Mutations at the interface of a minibinder against an ADP-ribose pyrophosphatase

The starting design was a helical minibinder of 71 residues that laid its second and third helices across a patch of helix, strand and loop on the ADP-ribose pyrophosphatase of Candidatus Woesebacteria. All structures described here were predicted, and every outcome was computed from the modelled interface rather than measured.

Target sequence: MQSEYNLAMKKNYIKWIRSKVGHAPIFGNHAAAVIFDNKGRILLQKRRDNKKWGLLGGHIEIGETFRETVVREVEEESGLIVGPGKLLGIYLIPPNRLFYPNGDVVVPIGVVFYCRVLKKDKSIGKSSKETLELRYFAENELPEIWNPQTEKIIKDAFKKKEAVCY

Starting binder sequence: SEVEEKLKRPLTKREARRLVLDLFSEADDDGSNPELADRVLELYKAIQKAKSGAEAKRYLEEAYDLVKAAR

Modelled complex:
Amino acid sequence: MQSEYNLAMKKNYIKWIRSKVGHAPIFGNHAAAVIFDNKGRILLQKRRDNKKWGLLGGHIEIGETFRETVVREVEEESGLIVGPGKLLGIYLIPPNRLFYPNGDVVVPIGVVFYCRVLKKDKSIGKSSKETLELRYFAENELPEIWNPQTEKIIKDAFKKKEAVCY
Amino acid sequence: SEVEEKLKRPLTKREARRLVLDLFSEADDDGSNPELADRVLELYKAIQKAKSGAEAKRYLEEAYDLVKAAR
Repeated sequence: MQSEYNLAMKKNYIKWIRSKVGHAPIFGNHAAAVIFDNKGRILLQKRRDNKKWGLLGGHIEIGETFRETVVREVEEESGLIVGPGKLLGIYLIPPNRLFYPNGDVVVPIGVVFYCRVLKKDKSIGKSSKETLELRYFAENELPEIWNPQTEKIIKDAFKKKEAVCY
Repeated sequence: SEVEEKLKRPLTKREARRLVLDLFSEADDDGSNPELADRVLELYKAIQKAKSGAEAKRYLEEAYDLVKAAR
């Protein structure tokens, strides 16, 4: 029982905390990646649930650093191996609530890094449970972004901001 | 430096993996040396595949030496 409980918490922190608090609003600690190609285009993912676009990244797990999280999440979502470079910033900009279909409410806290892709990026295009499509976009061709905090992050990235804190 | 001090003792795979990501962040500070950054990231992949902390530590040492030499 104790080991099963610890495995569930370690494997998926959000699932564990939901078992304790239900659908109540929680802060979701995210690490996200800003990835530019050599033409200055930003890599985004199309979300399966709403068909809108966002950054690669996801929730931290117990025992991870933010850098470990962004590397793991990018690999899981895209198959790309990335290295986290400079910190773009830390984002918590109300009102930014994520309402999930199952009734869960999350307020995202984003820690965002500029990331470099290792040159062997042969796995772009794989879908995942949450991702339909991956694509690079020029600034003047940005698609509809799924929430305002991510829109701000993308704007700051094109302005090459560093170490911002909101 | 913190990496230099940590290299004086045995390390786990996880410790070596964390430290090489710190070195990558240092190596890729302004994007001016992409070959160095790529090499450090390849060593990160090697650490992920390492079968022991000692093997992982050797890759971390290689990454540290590369970053130090480029300063």

On helix 2 of the binder, Arg14, Arg17 and Arg18 formed salt bridges with the target's Glu68, while Leu21 lay against target residues Arg67, Glu68 and Val71. Further along that helix, Asp22 and Ser25 engaged the target's Arg67, Phe24 covered its Gly83 and Pro84, and Asp28 and Asp29 reached its Arg116 and Lys86, respectively. From helix 3, the binder's Ala37, Leu41, Glu42 and Tyr44 met a target surface that included Val71, Ile81, Arg116 and Leu118. Each variant was made by mutating the current lead, meaning the best binder design up to that point, and was compared with it.

Mutating Arg14 to Glu in helix 2 made the design more likely to bind, by the model. The arginine had formed a hydrogen bond to the backbone of the target's Gly63 as well as its salt bridge with Glu68, whereas the glutamate only grazed Glu68. Lost contacts do not explain a gain, although the mutation may have eased repulsion among the binder's clustered arginines. This variant became the current lead.

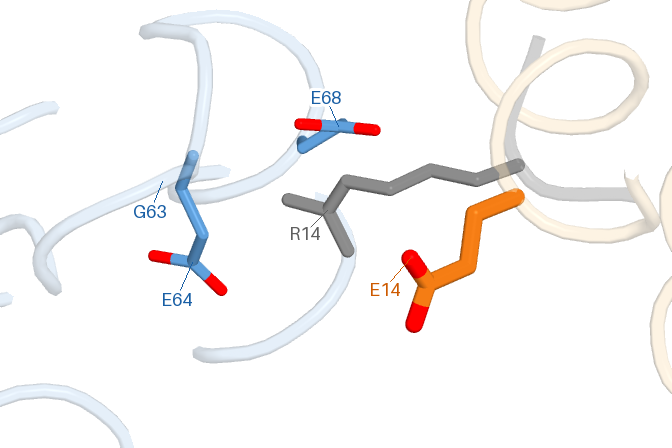
Arg14 to Glu, with the old side chain in gray, the new one in orange and target residues Gly63, Glu64 and Glu68 in blue. The close-ups each come from a single predicted structure, whose polar contacts are dashed; only those that persist from model to model count as bonds in the text.

Leu41 to Val, in helix 3, scored below the current lead and was set aside. Leucine had rested on target residues Ile81, Val82, Gly83 and Leu118; the shorter valine gave up Val82 and Gly83 and touched Lys119. The binder shifted, so that its Leu21 left the target's Val71 and its Phe24 exchanged the target's Pro84 and Arg116 for Leu118. Leucine's reach to the strand probably helped to position both helices.

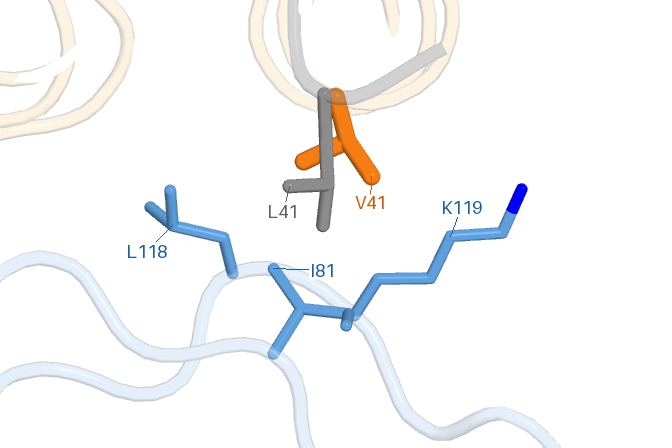
Leu41 to Val near target Ile81, Leu118 and Lys119, with the old binder laid onto the new pose.

The predicted effect of combining Ala37 to Val with Lys45 to Gly was strongly negative. In the current lead, these helix 3 residues had differed in their involvement: Ala37 brushed the target's Arg116, and Lys45 lay along its Ile81 and Leu118. The variant could not be placed on the target with confidence. Both new residues favor a helix less than those they replaced, so either might have been responsible.

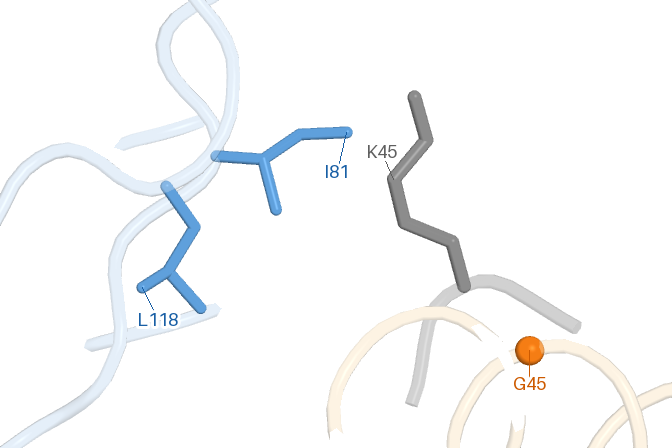
Lys45 to Gly beside target Ile81 and Leu118.

Arg18 to Tyr was predicted to be very harmful. From helix 2, the arginine had hydrogen-bonded to the target's Gly63 backbone, leaned on Thr65 and paired with Glu68. With tyrosine, no reliable binding arrangement emerged, presumably because a rigid, neutral ring could not replace a flexible cation beside the acidic Glu68.

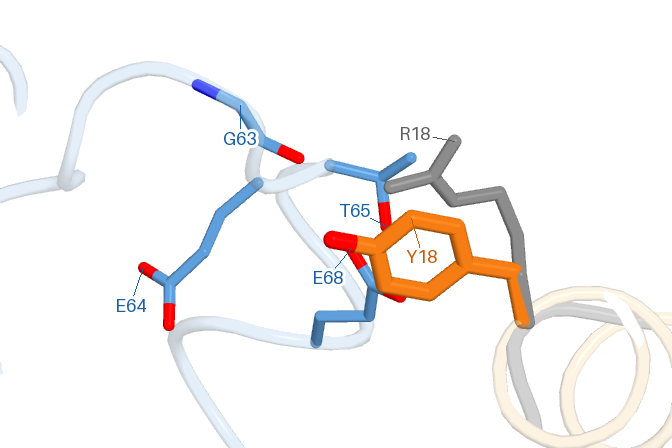
Arg18 to Tyr near target Gly63, Thr65 and Glu68, with the variant laid onto the earlier design's pose.

With Leu41 mutated to Ile, the design scored far below the current lead. Isoleucine retained the target's Val82, Gly83 and Leu118 but lost Ile81. Elsewhere, the binder's Leu21 moved from target Val71 to Pro84, its Phe24 lost target Arg116, and its Lys45 lost target Leu118. Isoleucine is as large as leucine but, like valine, branches next to the backbone, which suggested that shape mattered here beyond hydrophobicity alone.

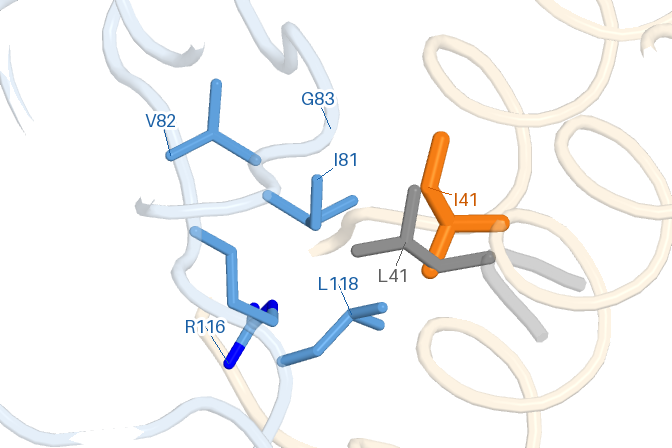
Leu41 to Ile among target Ile81, Val82, Gly83, Arg116 and Leu118.

Arg18 to Lys was predicted to be harmless, scoring about level with the current lead. Lysine reproduced the hydrogen bond to the target's Gly63, the packing against Thr65 and Glu68, and the salt bridge with Glu68. Set beside the tyrosine result, this implied that the site called for a long, positively charged side chain. The current lead kept its arginine.

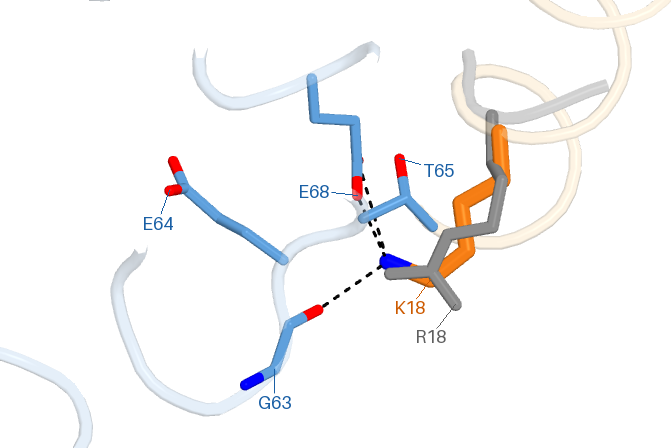
Arg18 to Lys beside target Gly63, Glu64, Thr65 and Glu68.

Ser25 to Tyr left the design much less likely to bind, by the model. This helix 2 serine had sat against the target's Arg67, hydrogen-bonding to it and to the backbone of Pro84. The tyrosine variant had no dependable placement, and a plausible reading is that the ring was too bulky for a point where the two proteins approached so closely.

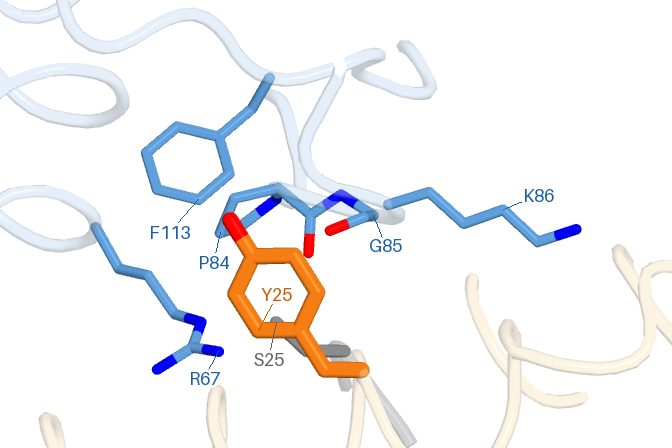
Ser25 to Tyr near target Arg67, Pro84, Lys86 and Phe113, with the variant laid onto the earlier design's pose.

Phe24 to Leu together with Lys45 to Asp had a strongly negative predicted effect. The binder's phenylalanine had covered target Gly83, Pro84 and Arg116, and its lysine had met target Ile81 and Leu118; after mutation, the binding mode was uncertain. Losing a flat ring over the strand could have been costly, as could bringing a short carboxylate near hydrophobic residues, but the two effects were not separable.

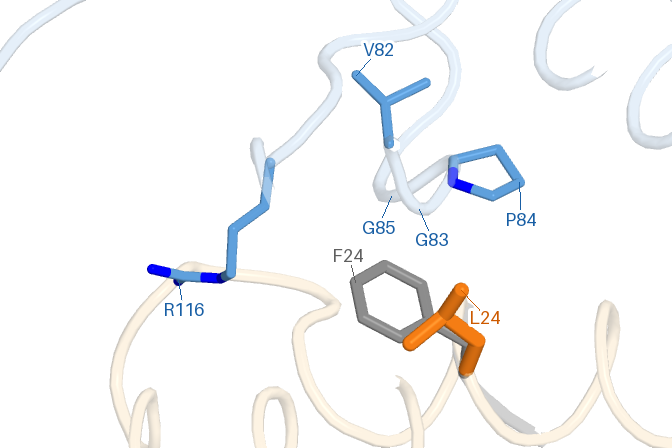
Phe24 to Leu near target Gly83, Pro84 and Arg116, with the variant laid onto the earlier design's pose.

A variant carrying Arg17 to Asn and Asp28 to Glu, both in helix 2, scored below the current lead. Asn17 scarcely reached the target's Glu68, with which arginine had formed a salt bridge. Glu28 kept the bridge to target Arg116 and added packing there and on Gly85. However, the binder's Asp29 lost its backbone hydrogen bond to target Lys86, and its Lys45 left target Ile81 and Leu118. These losses apparently outweighed the added packing.

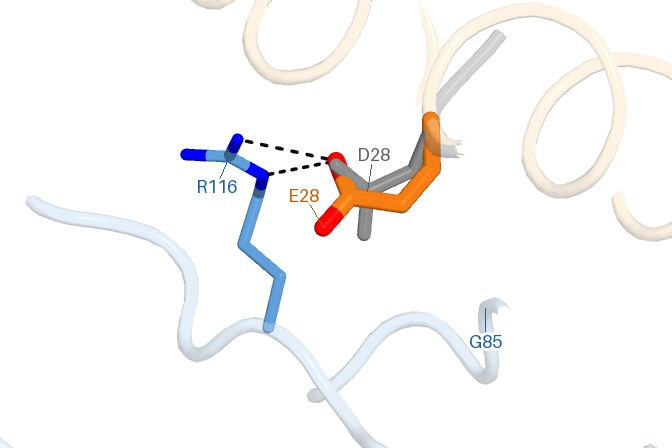
Asp28 to Glu beside target Gly85 and Arg116.

Ser25 to Ala together with Lys45 to Pro had a strongly positive predicted effect. Alanine gave up serine's hydrogen bonds and only skimmed the target's Arg67 and Pro84, while proline kept contact with target Ile81 but not Leu118. The salt bridges from binder Asp22 to target Arg67 and from binder Asp28 to target Arg116 also disappeared, as did the contact of binder Leu41 with target Ile81. The contacts therefore did not account for the improvement, and neither mutation could be credited alone. Both were carried forward with Glu14 as the current lead.

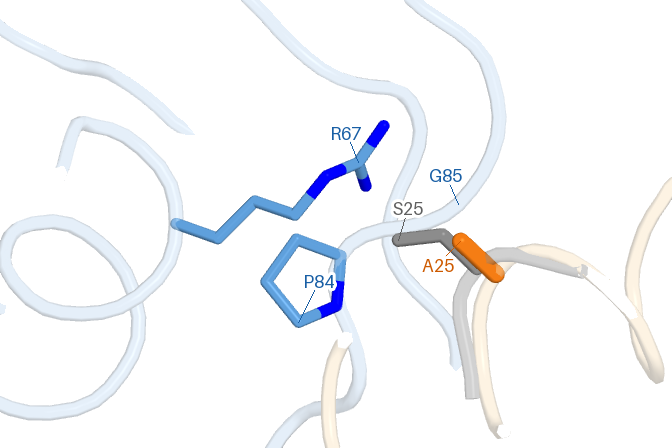
Ser25 to Ala beside target Arg67, Pro84 and Gly85.

For Pro34 to Asp, in helix 3, the predicted effect was roughly neutral. Proline had hardly touched the target's Arg116, whereas aspartate packed against it and formed a salt bridge. The binder's Asp28 and Ala37 also regained contact with that arginine. The extra interactions brought no clear benefit, perhaps because pairing charges at a surface costs them favorable contact with water, and Pro34 was retained.

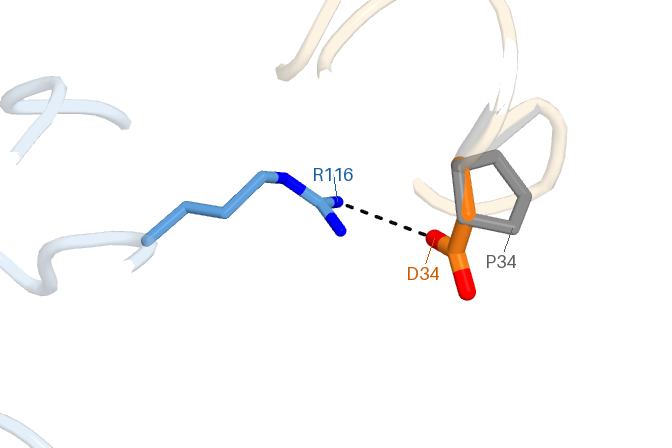
Pro34 to Asp beside target Arg116.

Combining Leu21 to His with Pro34 to Tyr made binding much less likely, by the model. Leu21 had nestled against the target's Arg67, Glu68 and Val71, while Pro34 lay at the fringe of Arg116. No trustworthy complex was obtained for the variant. A polar imidazole may have been a poor match for the carbon surfaces that leucine covered, although the bulky tyrosine could also have contributed.

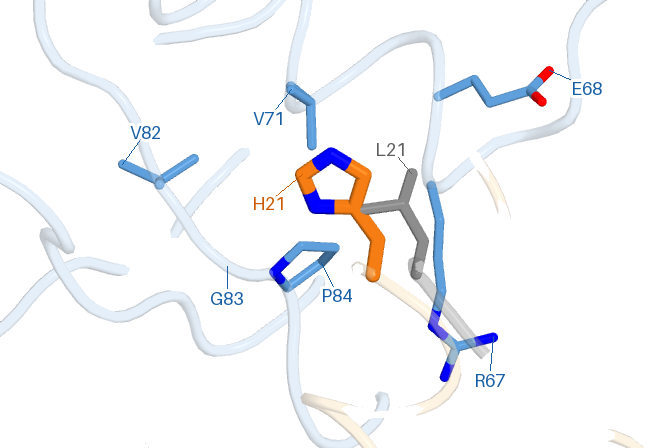
Leu21 to His among target Arg67, Glu68, Val71 and Pro84.

The pair Phe24 to Leu and Pro34 to Arg scored far below the current lead. It removed the ring that lay on target Gly83, Pro84 and Arg116 and replaced a marginal contact near Arg116 with a like charge. The binder's position became uncertain. Leucine at position 24 had now appeared in two unfavorable variants, which cast suspicion on it without isolating its effect.

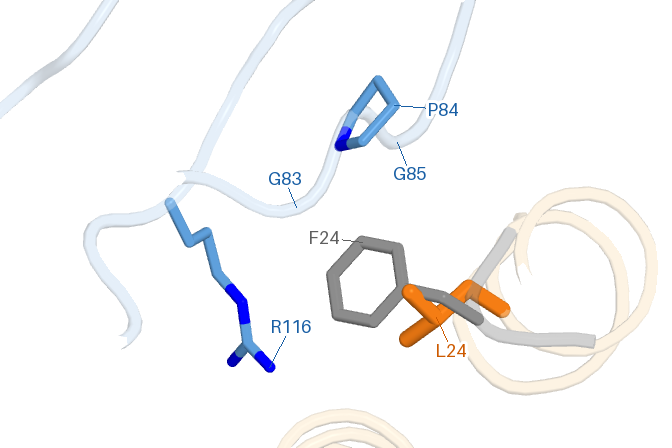
Phe24 to Leu beside target Gly83, Pro84, Gly85 and Arg116.

Ala37 to Ile was predicted to be very harmful. Isoleucine pressed against the target's Arg116, which alanine had only brushed. The binder's Arg17 gained a salt bridge with target Glu68, but its Asp29 lost the backbone hydrogen bond to target Lys86. These modest changes did not fully explain so large a penalty; the branched side chain may have crowded this end of the interface.

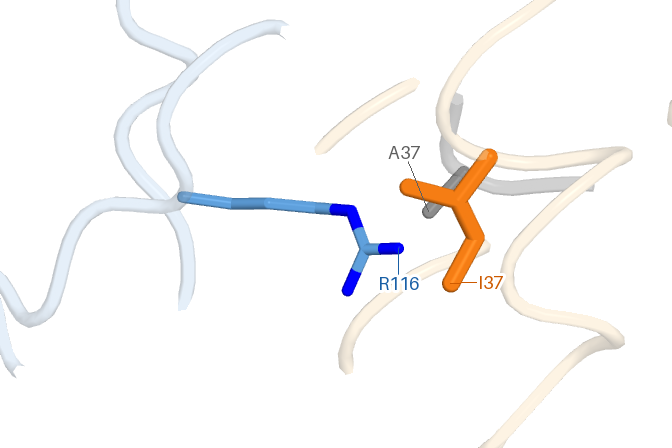
Ala37 to Ile beside target Arg116.

When Phe24 to Val was joined by Asp29 to Glu, the predicted effect was strongly negative. No well-defined complex remained in which to trace contacts. Valine would be expected to cover less of the target's Gly83 and Pro84 than phenylalanine had. Asp29 had bonded to target Lys86 through its backbone, which glutamate could in principle also do, though an indirect cost could not be excluded.

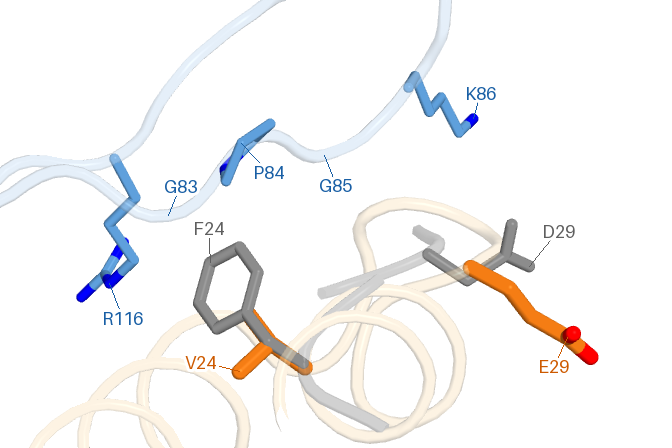
Phe24 to Val and Asp29 to Glu near target Gly83, Pro84, Lys86 and Arg116, with the variant laid onto the earlier design's pose.

Phe24 to Asp with Ala37 to Glu gave a design much less likely to bind, by the model. Both original residues had lain near the target's Arg116, yet placing acids there produced no convincing arrangement. Charge complementarity apparently could not offset the loss of the aromatic ring, the added bulk at position 37, or both.

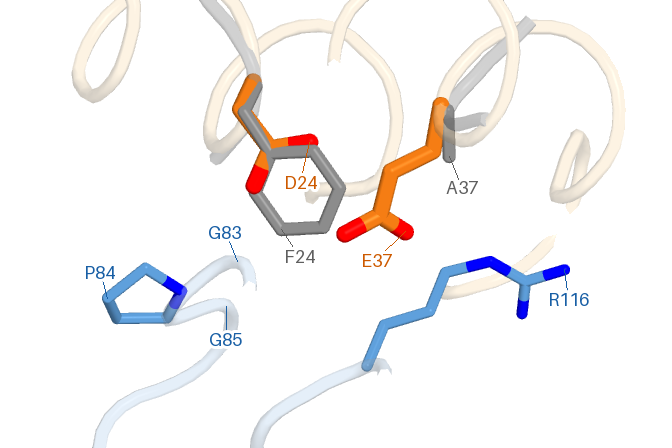
Phe24 to Asp and Ala37 to Glu near target Gly83, Pro84 and Arg116, with the variant laid onto the earlier design's pose.

Asp29 to Thr and Ala37 to Met were together predicted to be very harmful. In the current lead, these positions had supplied the backbone hydrogen bond to target Lys86 and a glancing contact with Arg116; the variant's contacts could not be assigned reliably. The result fitted a shortage of room at position 37, but threonine might equally have disturbed helix 2.

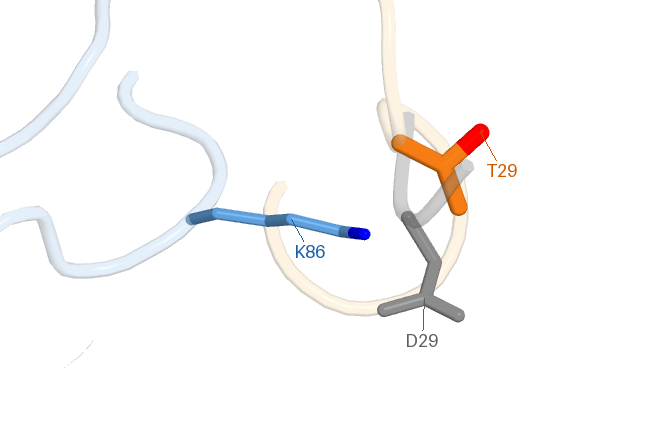
Asp29 to Thr beside target Lys86.

The variant with Arg18 to His and Asp38 to Leu scored far below the current lead. Arg18 had engaged the target's Gly63, Thr65 and Glu68, and Asp38, on helix 3, had formed salt bridges with its Arg116 and Lys119. With a shorter, mostly neutral histidine and a nonpolar leucine, the binder found no clear position, possibly because charge pairing was removed at both ends of the interface.

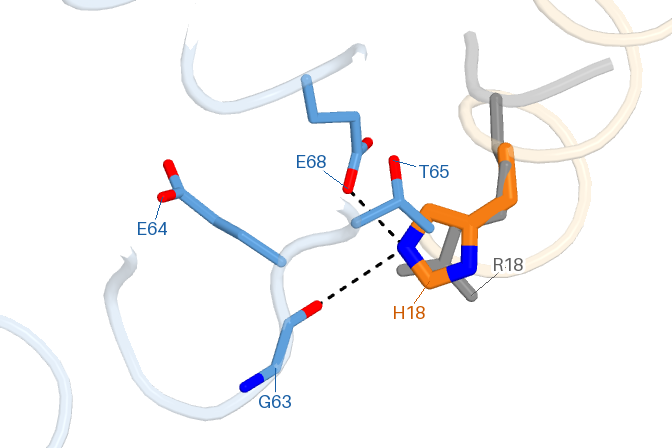
Arg18 to His beside target Gly63, Glu64, Thr65 and Glu68.

The predicted effect of Phe24 to Ser with Asp38 to Trp was strongly negative. Serine kept only a faint contact with the target's Pro84, and tryptophan replaced aspartate's salt bridges with packing on target Gly85, Cys115 and Arg116. The binder moved: its Leu21 and Leu41 both met target Pro84 while leaving Val71 and Val82, respectively, and target Lys86 paired with binder Asp28 instead of bonding to the Asp29 backbone. The new contacts seemed a poor substitute for the original fit.

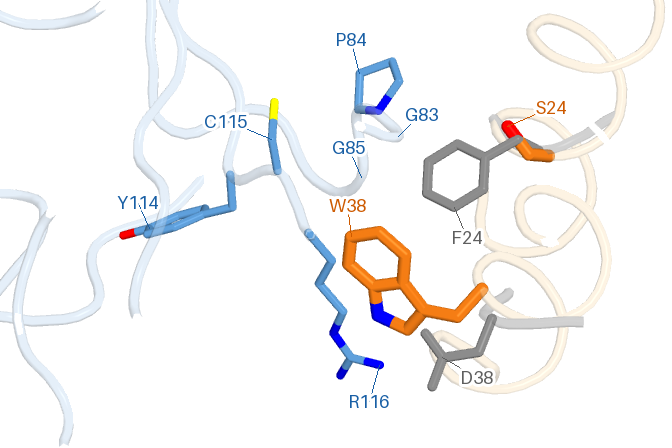
Asp38 to Trp and Phe24 to Ser near target Pro84, Gly85, Cys115 and Arg116, with the old binder laid onto the new pose.

The best design overall carried Arg14 to Glu, Ser25 to Ala and Lys45 to Pro. It scored far above the starting design, and its interface was predicted with confidence.

Final binder sequence: SEVEEKLKRPLTKEEARRLVLDLFAEADDDGSNPELADRVLELYPAIQKAKSGAEAKRYLEEAYDLVKAAR

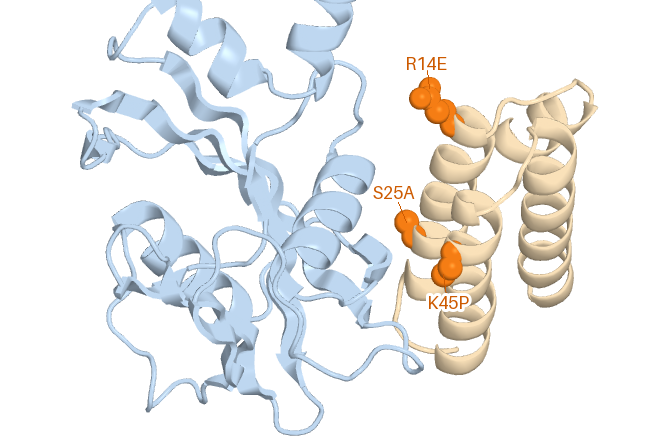
The final complex, with the target in pale blue, the binder in pale orange and the side chains that differ from the start as orange spheres.

Against this target, the predictions favored a closely fitted hydrophobic center flanked by complementary charges. The center comprised binder Leu21 on the target helix around Val71, supported by binder Tyr44, the ring of binder Phe24 over target Gly83 and Pro84, and binder Leu41 on target Val82, Gly83 and Leu118. The preference for leucine at 41 rested on single mutations, whereas the evidence at 21, 24 and 38 came only from pairs. On the flanks, the predictions favored arginine or lysine at binder position 18, facing target Glu68, and keeping both the acid at position 38, facing target Arg116 and Lys119, and the backbone hydrogen bond from position 29 to target Lys86.

Elsewhere on the binder, they favored glutamate over arginine at 14, a small residue at 37, and alanine at 25 in combination with proline at 45. They weighed against valine or isoleucine at 41, bulky side chains at 25 or 37, a neutral ring at 18, and variants lacking the aromatic ring at 24. Additional salt bridges at the edge of the interface were no guarantee of better predicted binding.